# Mutating a minibinder against a phage GP46 family protein

Target, a phage GP46 family protein: MGTDAAIDTLRGDYTGERIASLANAVYLRLMTPLGSWWGDTALGSRLHELAREKDVPRIRRLAAQYAEQALAPLLTDGRARAVTVTAAQPHDGRCILHVTVTDATGQQQTYTHPVRVA

Starting binder: DPDDHDDYEFDYFHKLFFKLEKFVLKLLLSGALADPKKAKQKIIKFGNDEIDDHFGNKDPAGKKLFKHLVSEFASVVKKQIS

Computed backbone of the complex, before any changes:
């Protein structure tokens, strides 16, 4: 354990290296701006574009769509069987993504990912 | 305090990723990407050293998390250049 101030859903625990690795892959793909890695322009998400948008209701749908698009390669690669994304707006300049991923063994994990919205 | 959210621990990820990207560009320009396995090893060592330097003896769970992210990124690079 030993975690003092971590985001627990993204760090996982010691159970199952496959689960921890998938959390890392989800985080990498959501945090990396799409197109910014010259070696693989499909790596990343458009979530960073939302920082220039107004905090209006359609942002929830865009954020969920962008996250699903960013995570689609995990489905194509067979690392994930399913990805479901929902979003909430706590009205503090953020949109909170709830990402549920079913890995290749059928195990399911949910990740919470905050996204900045201007 | 809205500006304080820019100091969340995830802000370090973007700083780390920028350094990783520049390091891979350095490998490309020097011809070191010609051997994908060695390139992966070099990326992991560079990223782990940066993480160790940034955290020192603090936050061992955070160090472990970011070292796993470096390993994931290095694997992405190895696959792409293979």
């Amino acid at each position: 354990m030993g975690t003092d101030a971590a985001i627990d859903t993204l760090r996982g625990d010691y159970t199952g290296e496959r689960i921890a690795s998938l959390a890392n892959a989800v985080y990498l793909r959501l945090m990396t701006p799409l197109g910014s890695w010259w070696g693989d322009t499909a790596l990343g998400s458009r979530l960073h574009e939302l920082a220039r948008e107004k905090d209006v209701p359609r942002i929830r749908r865009l954020a969920a769509q962008y996250a699903e698009q960013a995570l689609a390669p995990l489905l194509t690669d067979g690392r994930a069987r399913a990805v479901t994304v929902t979003a909430a707006q706590p009205h503090d300049g953020r949109c909170i993504l709830h990402v549920t991923v079913t890995d290749a063994t059928g195990q399911q994990q949910t990740y919470t990912h905050p996204v900045r919205v201007a | 305090d809205p500006d304080d959210h820019d100091d969340y621990e995830f802000d370090y990820f973007h700083k780390l990723f920028f350094k990783l990207e520049k390091f891979v560009l350095k490998l490309l320009l020097s011809g070191a990407l010609a051997d994908p396995k060695k390139a992966k090893q070099k990326i992991i060592k560079f990223g782990n050293d940066e993480i160790d330097d940034h955290f020192g003896n603090k936050d061992p769970a955070g160090k472990k998390l970011f070292k796993h992210l470096v390993s994931e990124f290095a694997s992405v690079v190895k696959k792409q250049i293979s």

All structures and binding outcomes here are computed predictions, not measurements.

## Phenylalanine 13 to leucine

Q: In the binder's first helix, Phe13 rests against target Met31. What does mutation to leucine do?

A: Predicted affinity falls, so the starting design stays. No reliable binding arrangement emerges, perhaps because leucine fills less space.

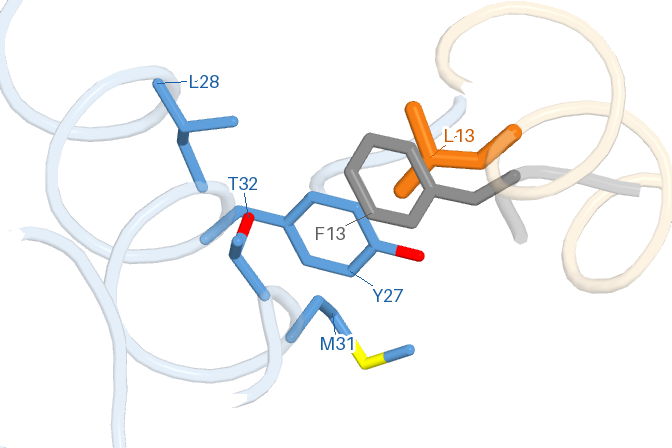
Phenylalanine 13 (gray) to leucine (orange), with target Tyr27, Leu28, Met31 and Thr32 (blue). The close-ups each come from a single predicted structure, whose polar contacts are dashed; the text counts only contacts that most of the models share.

## Aspartate 6 to methionine, phenylalanine 10 to isoleucine

Q: In the same helix, Asp6 forms a salt bridge with target Arg116, and Phe10 grazes target Met31. How do methionine and isoleucine compare?

A: Predicted affinity rises sharply, and both mutations are kept. The binder shifts: Met6 lies against target Arg94, Pro114 and Arg116, and Ile10 against target Met31. Better nonpolar packing at either position could be responsible.

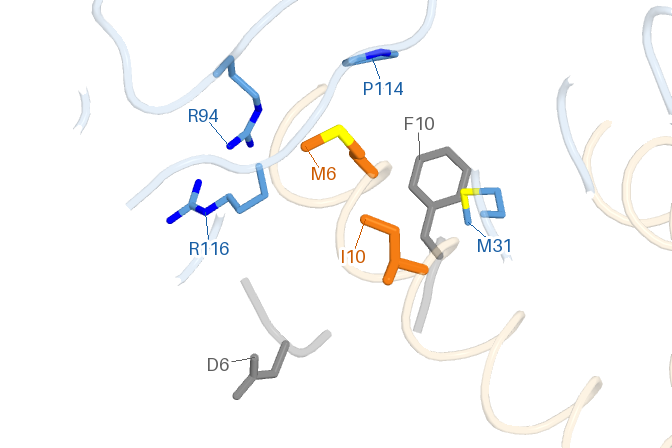
Aspartate 6 to methionine and phenylalanine 10 to isoleucine, overlaid in the variant's pose, with target Met31, Arg94, Pro114 and Arg116.

## Glutamate 9 to leucine, glutamate 72 to aspartate

Q: Binder Glu9 brushes target Tyr27 and Met31. Glu72, in the binder's third helix, contacts target Asn24, Ala25 and Leu28 and pairs with Arg79. What follows from leucine and aspartate?

A: The calculation strongly disfavors this step, leaving the best design so far unchanged. The binder's placement becomes uncertain. Aspartate may be too short for the salt bridge, though neither mutation is isolated.

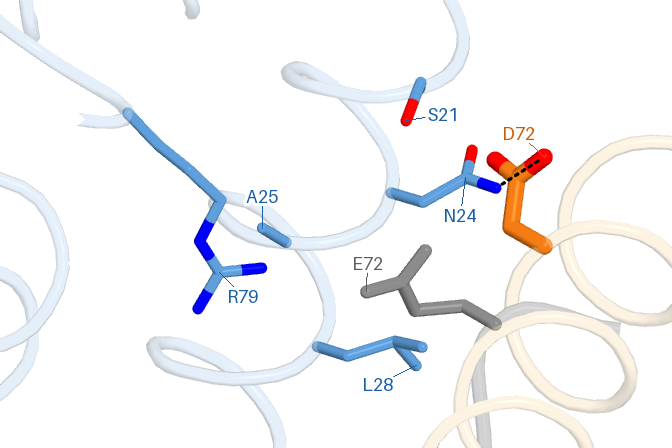
Glutamate 72 to aspartate, with target Asn24, Ala25, Leu28 and Arg79.

## Valine 76 to isoleucine

Q: Val76, in the binder's third helix, skims target Leu28 and Arg29. Does isoleucine change anything?

A: Predicted affinity is about the same, and valine stays. Isoleucine also reaches target Leu43, but its contacts are probably too faint to matter.

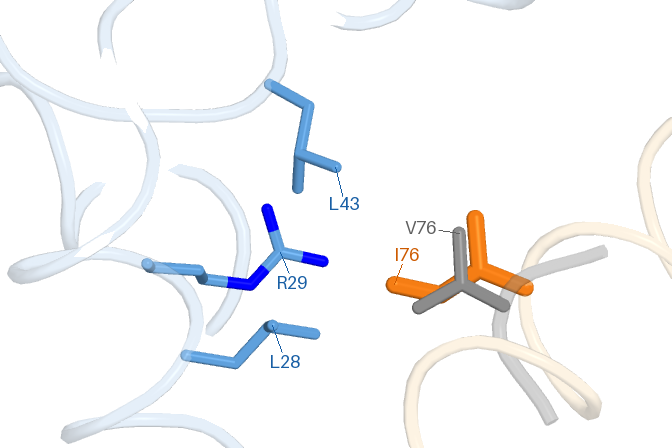
Valine 76 to isoleucine, with target Leu28, Arg29 and Leu43.

## Glutamate 21 to valine, glutamate 72 to alanine

Q: Glu21, in the binder's first helix, lies against target Trp37 and Trp38, with a backbone hydrogen bond to the latter. Binder Glu72 pairs with target Arg79. How do valine and alanine fare?

A: The variant is predicted to bind far more weakly and is dropped. Val21 retains only target Trp37, Ala72 loses the salt bridge, and binder Phe13 loses its packing against target Thr32. Any of these losses may contribute.

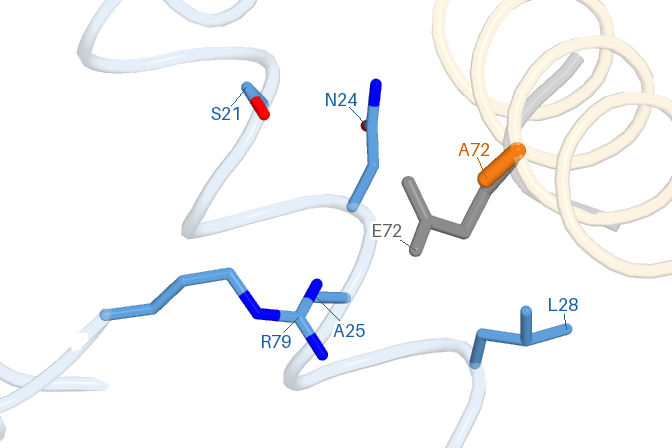
Glutamate 72 to alanine, with target Asn24, Leu28 and Arg79.

## Leucine 25 to valine

Q: Leu25, in the binder's first helix, leans on target Trp38. What happens with valine?

A: Predicted affinity falls steeply, so leucine stays. No dependable complex is modelled; valine may be too short to reach the tryptophan ring.

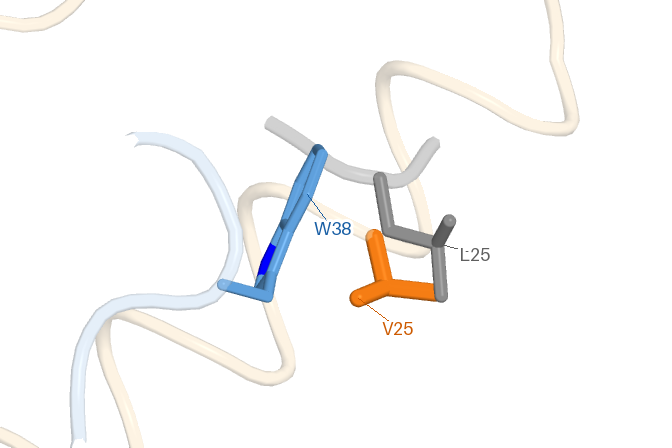
Leucine 25 to valine, with target Trp38.

## Histidine 14 to glutamine

Q: His14, in the binder's first helix, sits against target Pro33. What does glutamine do?

A: The predicted effect is negative, and histidine remains. Gln14 makes no lasting contact, and binder Ile10 loses its packing against target Met31. A flat ring probably suits the proline better than a flexible chain.

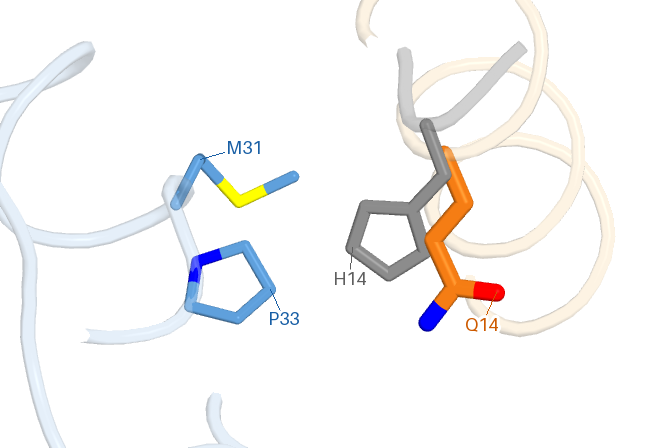
Histidine 14 to glutamine, with target Met31 and Pro33.

## Phenylalanine 73 to isoleucine, lysine 79 to arginine

Q: In the binder's third helix, Phe73 contacts target Trp37, and Lys79 grazes target Asp77. What about isoleucine and arginine?

A: They are predicted to weaken binding greatly and are discarded. The model cannot place the binder reliably, possibly for lack of aromatic packing at position 73, though arginine may contribute.

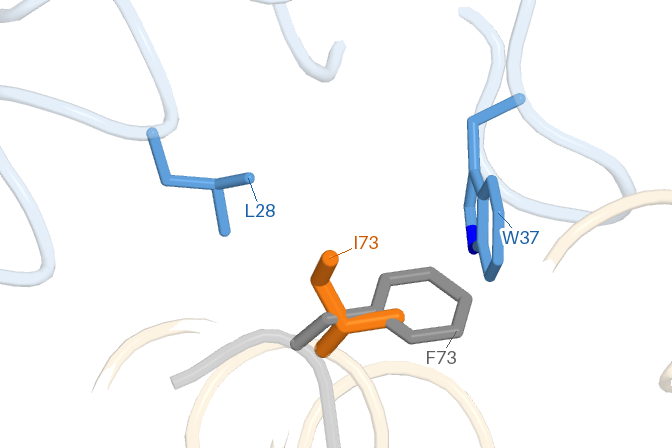
Phenylalanine 73 to isoleucine, with target Leu28 and Trp37.

## Leucine 25 to phenylalanine, glutamate 72 to tryptophan

Q: Binder Leu25 meets target Trp38, and binder Glu72 pairs with target Arg79. How do phenylalanine and tryptophan compare?

A: This step is strongly disfavored by the calculation and set aside. No clear binding arrangement remains. Either ring might crowd the interface, and tryptophan cannot form a salt bridge.

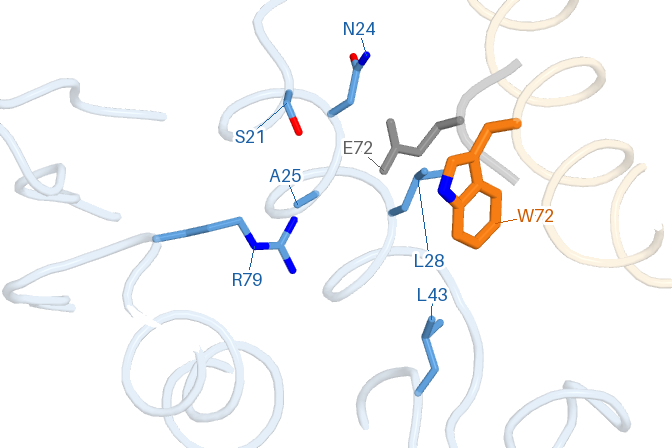
Glutamate 72 to tryptophan, with target Asn24, Leu28, Leu43 and Arg79.

## Leucine 69 to phenylalanine, glutamine 80 to phenylalanine

Q: In the binder's third helix, Leu69 contacts target Tyr27 and Leu28, while Gln80 hydrogen-bonds to target Trp37 and the Gly39 backbone. What if both become phenylalanine?

A: Predicted affinity falls sharply, and neither is kept. The complex is uncertain; crowding at 69 or lost hydrogen bonds at 80 could contribute.

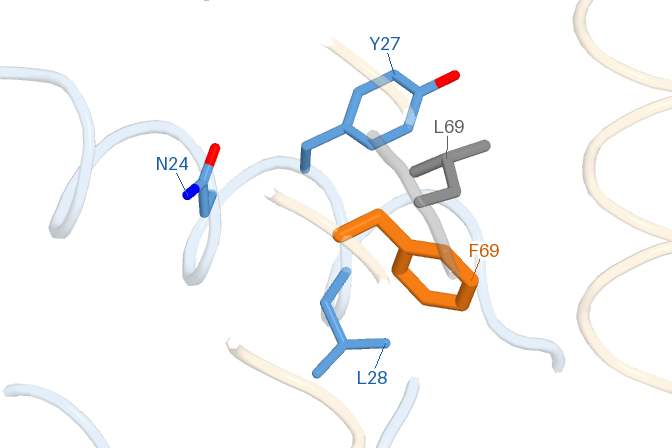
Leucine 69 to phenylalanine, with target Asn24, Tyr27 and Leu28.

## Leucine 25 to valine, glutamate 72 to asparagine

Q: What happens when valine replaces binder Leu25, beside target Trp38, and asparagine replaces binder Glu72, opposite target Arg79?

A: The predicted effect is strongly negative, and both are dropped. The binder has no trustworthy placement. Val25 alone is already heavily disfavored, so asparagine's share is unknown.

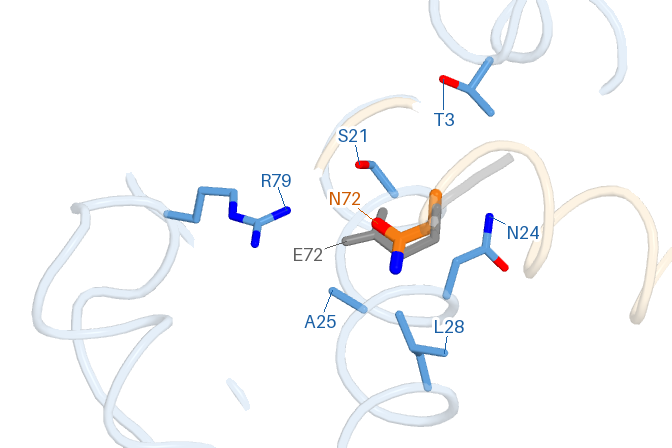
Glutamate 72 to asparagine, overlaid on the earlier pose, with target Asn24, Leu28 and Arg79.

## Phenylalanine 13 to valine, serine 71 to glutamate

Q: Binder Phe13 now contacts target Leu28, Met31 and Thr32; Ser71, in the binder's third helix, has no consistent target partner. What do valine and glutamate do?

A: The variant is predicted to bind much more weakly and is not kept. No convincing complex forms. As with leucine, losing the ring at 13 is a plausible cause.

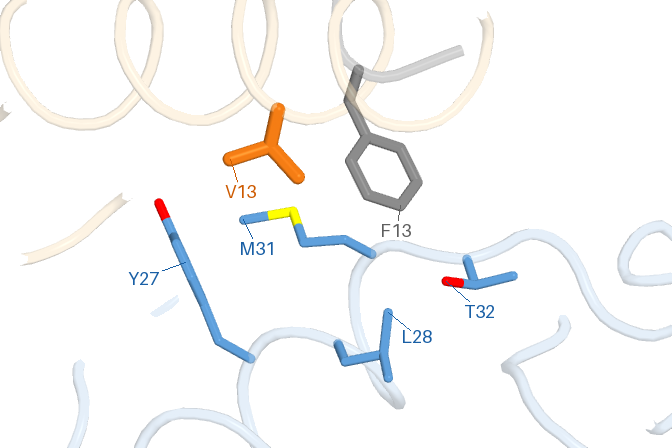
Phenylalanine 13 to valine, with target Leu28, Met31 and Thr32.

## Aspartate 7 to leucine

Q: Asp7, early in the binder's first helix, only brushes target Arg116. How does leucine fare?

A: It is predicted to strengthen binding greatly and joins the best design so far. The binder shifts, and Leu7 nestles against target Arg94, Pro114, Val115 and Arg116, probably burying nonpolar surface. Binder Asp1 and Asp4 gain salt bridges to target Arg94, and binder Asp3 meets target Ile96.

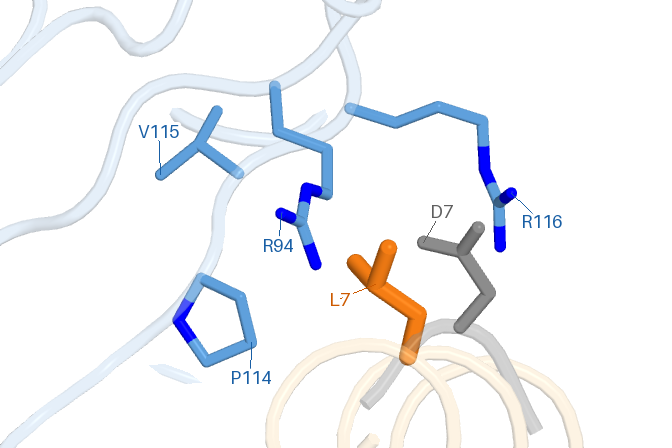
Aspartate 7 to leucine, overlaid in the variant's pose, with target Arg94, Pro114, Val115 and Arg116.

## Glutamate 21 to valine

Q: Binder Glu21 lies against target Trp37 and Trp38 and hydrogen-bonds to the latter. What does valine do alone?

A: Predicted affinity rises, and valine is carried forward. It contacts only target Trp37, so the contacts do not explain the gain; removing a charge from a nonpolar patch may help. This casts suspicion on Ala72 in the earlier pairing, although the background differs.

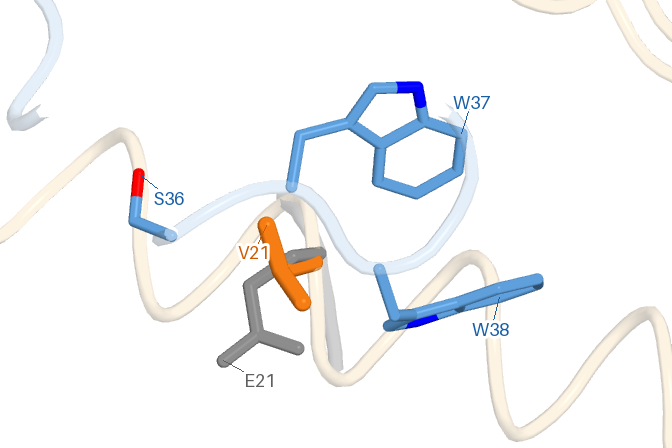
Glutamate 21 to valine, with target Ser36, Trp37 and Trp38.

## Isoleucine 10 to aspartate, phenylalanine 66 to leucine

Q: Binder Ile10 presses on target Met31, which Phe66 grazes from the binder's third helix. What follows from aspartate and leucine?

A: The calculation disfavors the pair, which is dropped. Asp10 hardly reaches Met31, Leu66 has no stable contact, and binder Asp1 loses its salt bridge to target Arg94. A charge probably suits methionine poorly.

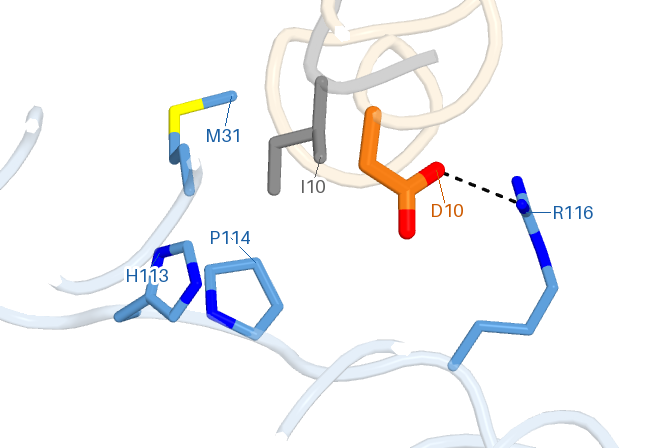
Isoleucine 10 to aspartate, with target Met31, His113, Pro114 and Arg116.

## Phenylalanine 17 to leucine, leucine 69 to glutamine

Q: Phe17, in the binder's first helix, covers target Thr32, Ser36 and Trp37; binder Leu69 meets target Tyr27, Leu28 and Met31. How do leucine and glutamine compare?

A: Predicted affinity falls a long way, and neither is retained. The binder's position becomes unreliable, perhaps because either mutation reduces nonpolar packing.

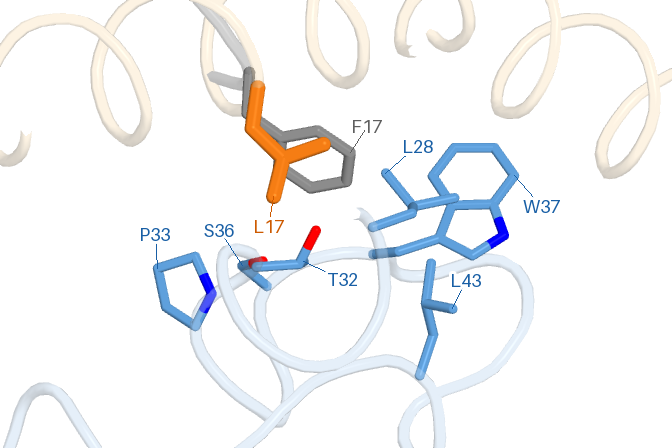
Phenylalanine 17 to leucine, overlaid on the earlier pose, with target Thr32, Ser36 and Trp37.

## Glutamine 80 to threonine

Q: Binder Gln80 hydrogen-bonds to target Trp37 and Gly39. What happens with threonine?

A: The predicted effect is roughly neutral, and glutamine stays. Thr80 merely skims Gly39, while binder Asp3 gains contact with target Pro114. The hydrogen bonds appear dispensable.

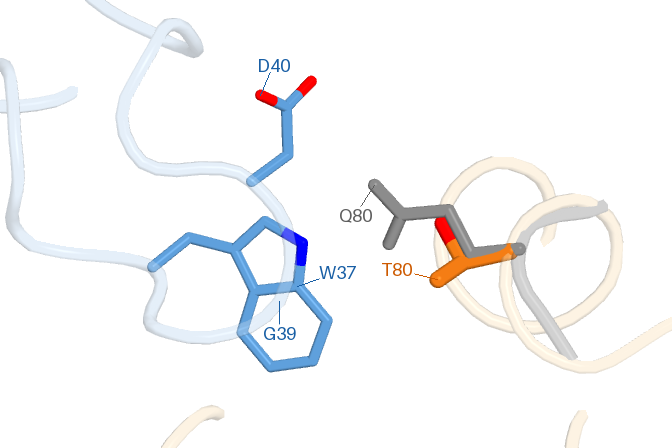
Glutamine 80 to threonine, with target Trp37, Gly39 and Asp40.

## Valine 24 to methionine, phenylalanine 66 to tyrosine

Q: Val24, in the binder's first helix, sits against target Trp37 and Trp38; binder Phe66 brushes target Met31. What about methionine and tyrosine?

A: The calculation heavily disfavors this step, and it is discarded. No credible complex emerges; the longer chain or the added hydroxyl may not fit.

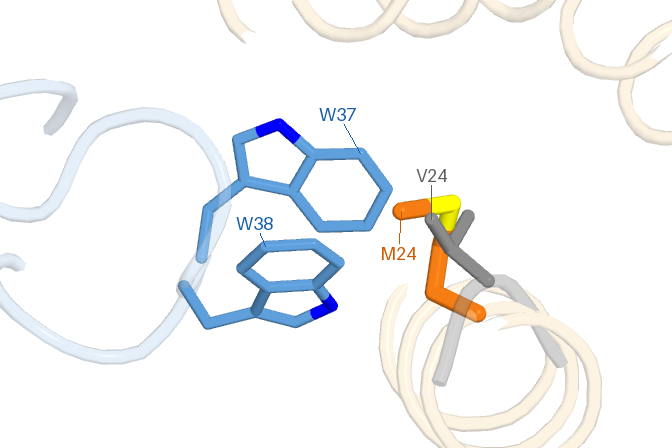
Valine 24 to methionine, with target Trp37 and Trp38.

## Glutamate 9 to leucine, leucine 69 to isoleucine

Q: Binder Glu9 grazes target Met31, and binder Leu69 contacts target Tyr27, Leu28 and Met31. What do leucine and isoleucine do?

A: The variant is predicted to bind more tightly, and both are kept. Leu9 has no persistent target contact, and Ile69 retains Tyr27 and Leu28. Binder Phe66 settles onto target Met31, while binder Asp3 gains target Pro114 but loses a salt bridge to target Arg94. Repacking may explain the gain, though neither mutation is isolated.

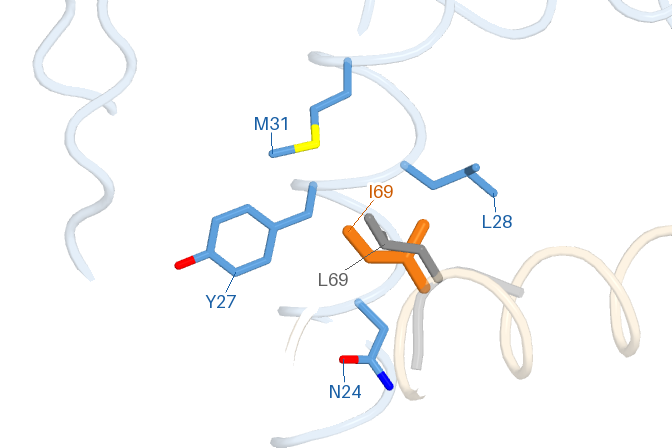
Leucine 69 to isoleucine, with target Tyr27, Leu28 and Met31.

## What this target wants from a binder

The best design overall carries Met6, Leu7, Leu9, Ile10, Val21 and Ile69, and is predicted to bind far more tightly than the start.

Final binder: DPDDHMLYLIDYFHKLFFKLVKFVLKLLLSGALADPKKAKQKIIKFGNDEIDDHFGNKDPAGKKLFKHIVSEFASVVKKQIS

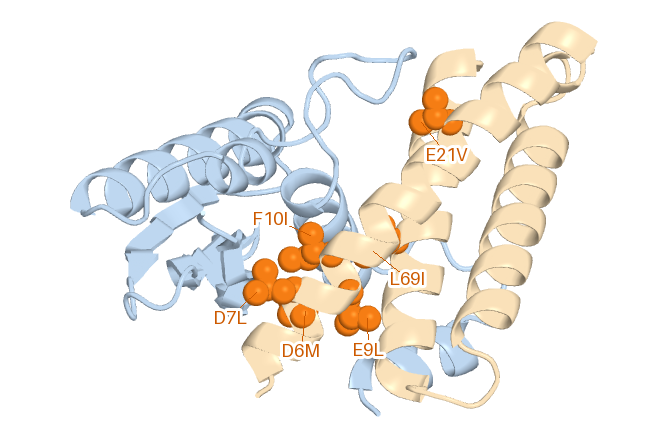
The final complex, with the target pale blue, the binder pale orange and side chains that differ from the start as orange spheres.

The predictions favor nonpolar side chains at binder positions 6, 7 and 10, facing the target's strands around Pro114 and nearby Met31, with the clearest evidence for Leu7. They favor rings at binder Phe13 and His14, against target Met31 to Pro33. Around target Trp37 and Trp38, they favor binder Val21 and Leu25 and, judging from paired mutations only, Phe17, Val24 and Phe73. Paired mutations also support an aliphatic residue at binder position 69, against target Tyr27 and Leu28, and glutamate at 72, opposite target Arg79.

Binder positions 76 and 80 tolerate isoleucine and threonine, respectively. The predictions argue against shrinking binder residues 13 or 25, removing the ring at 14, placing an acidic side chain at 21 or probably 10, and, more tentatively, replacing Glu72.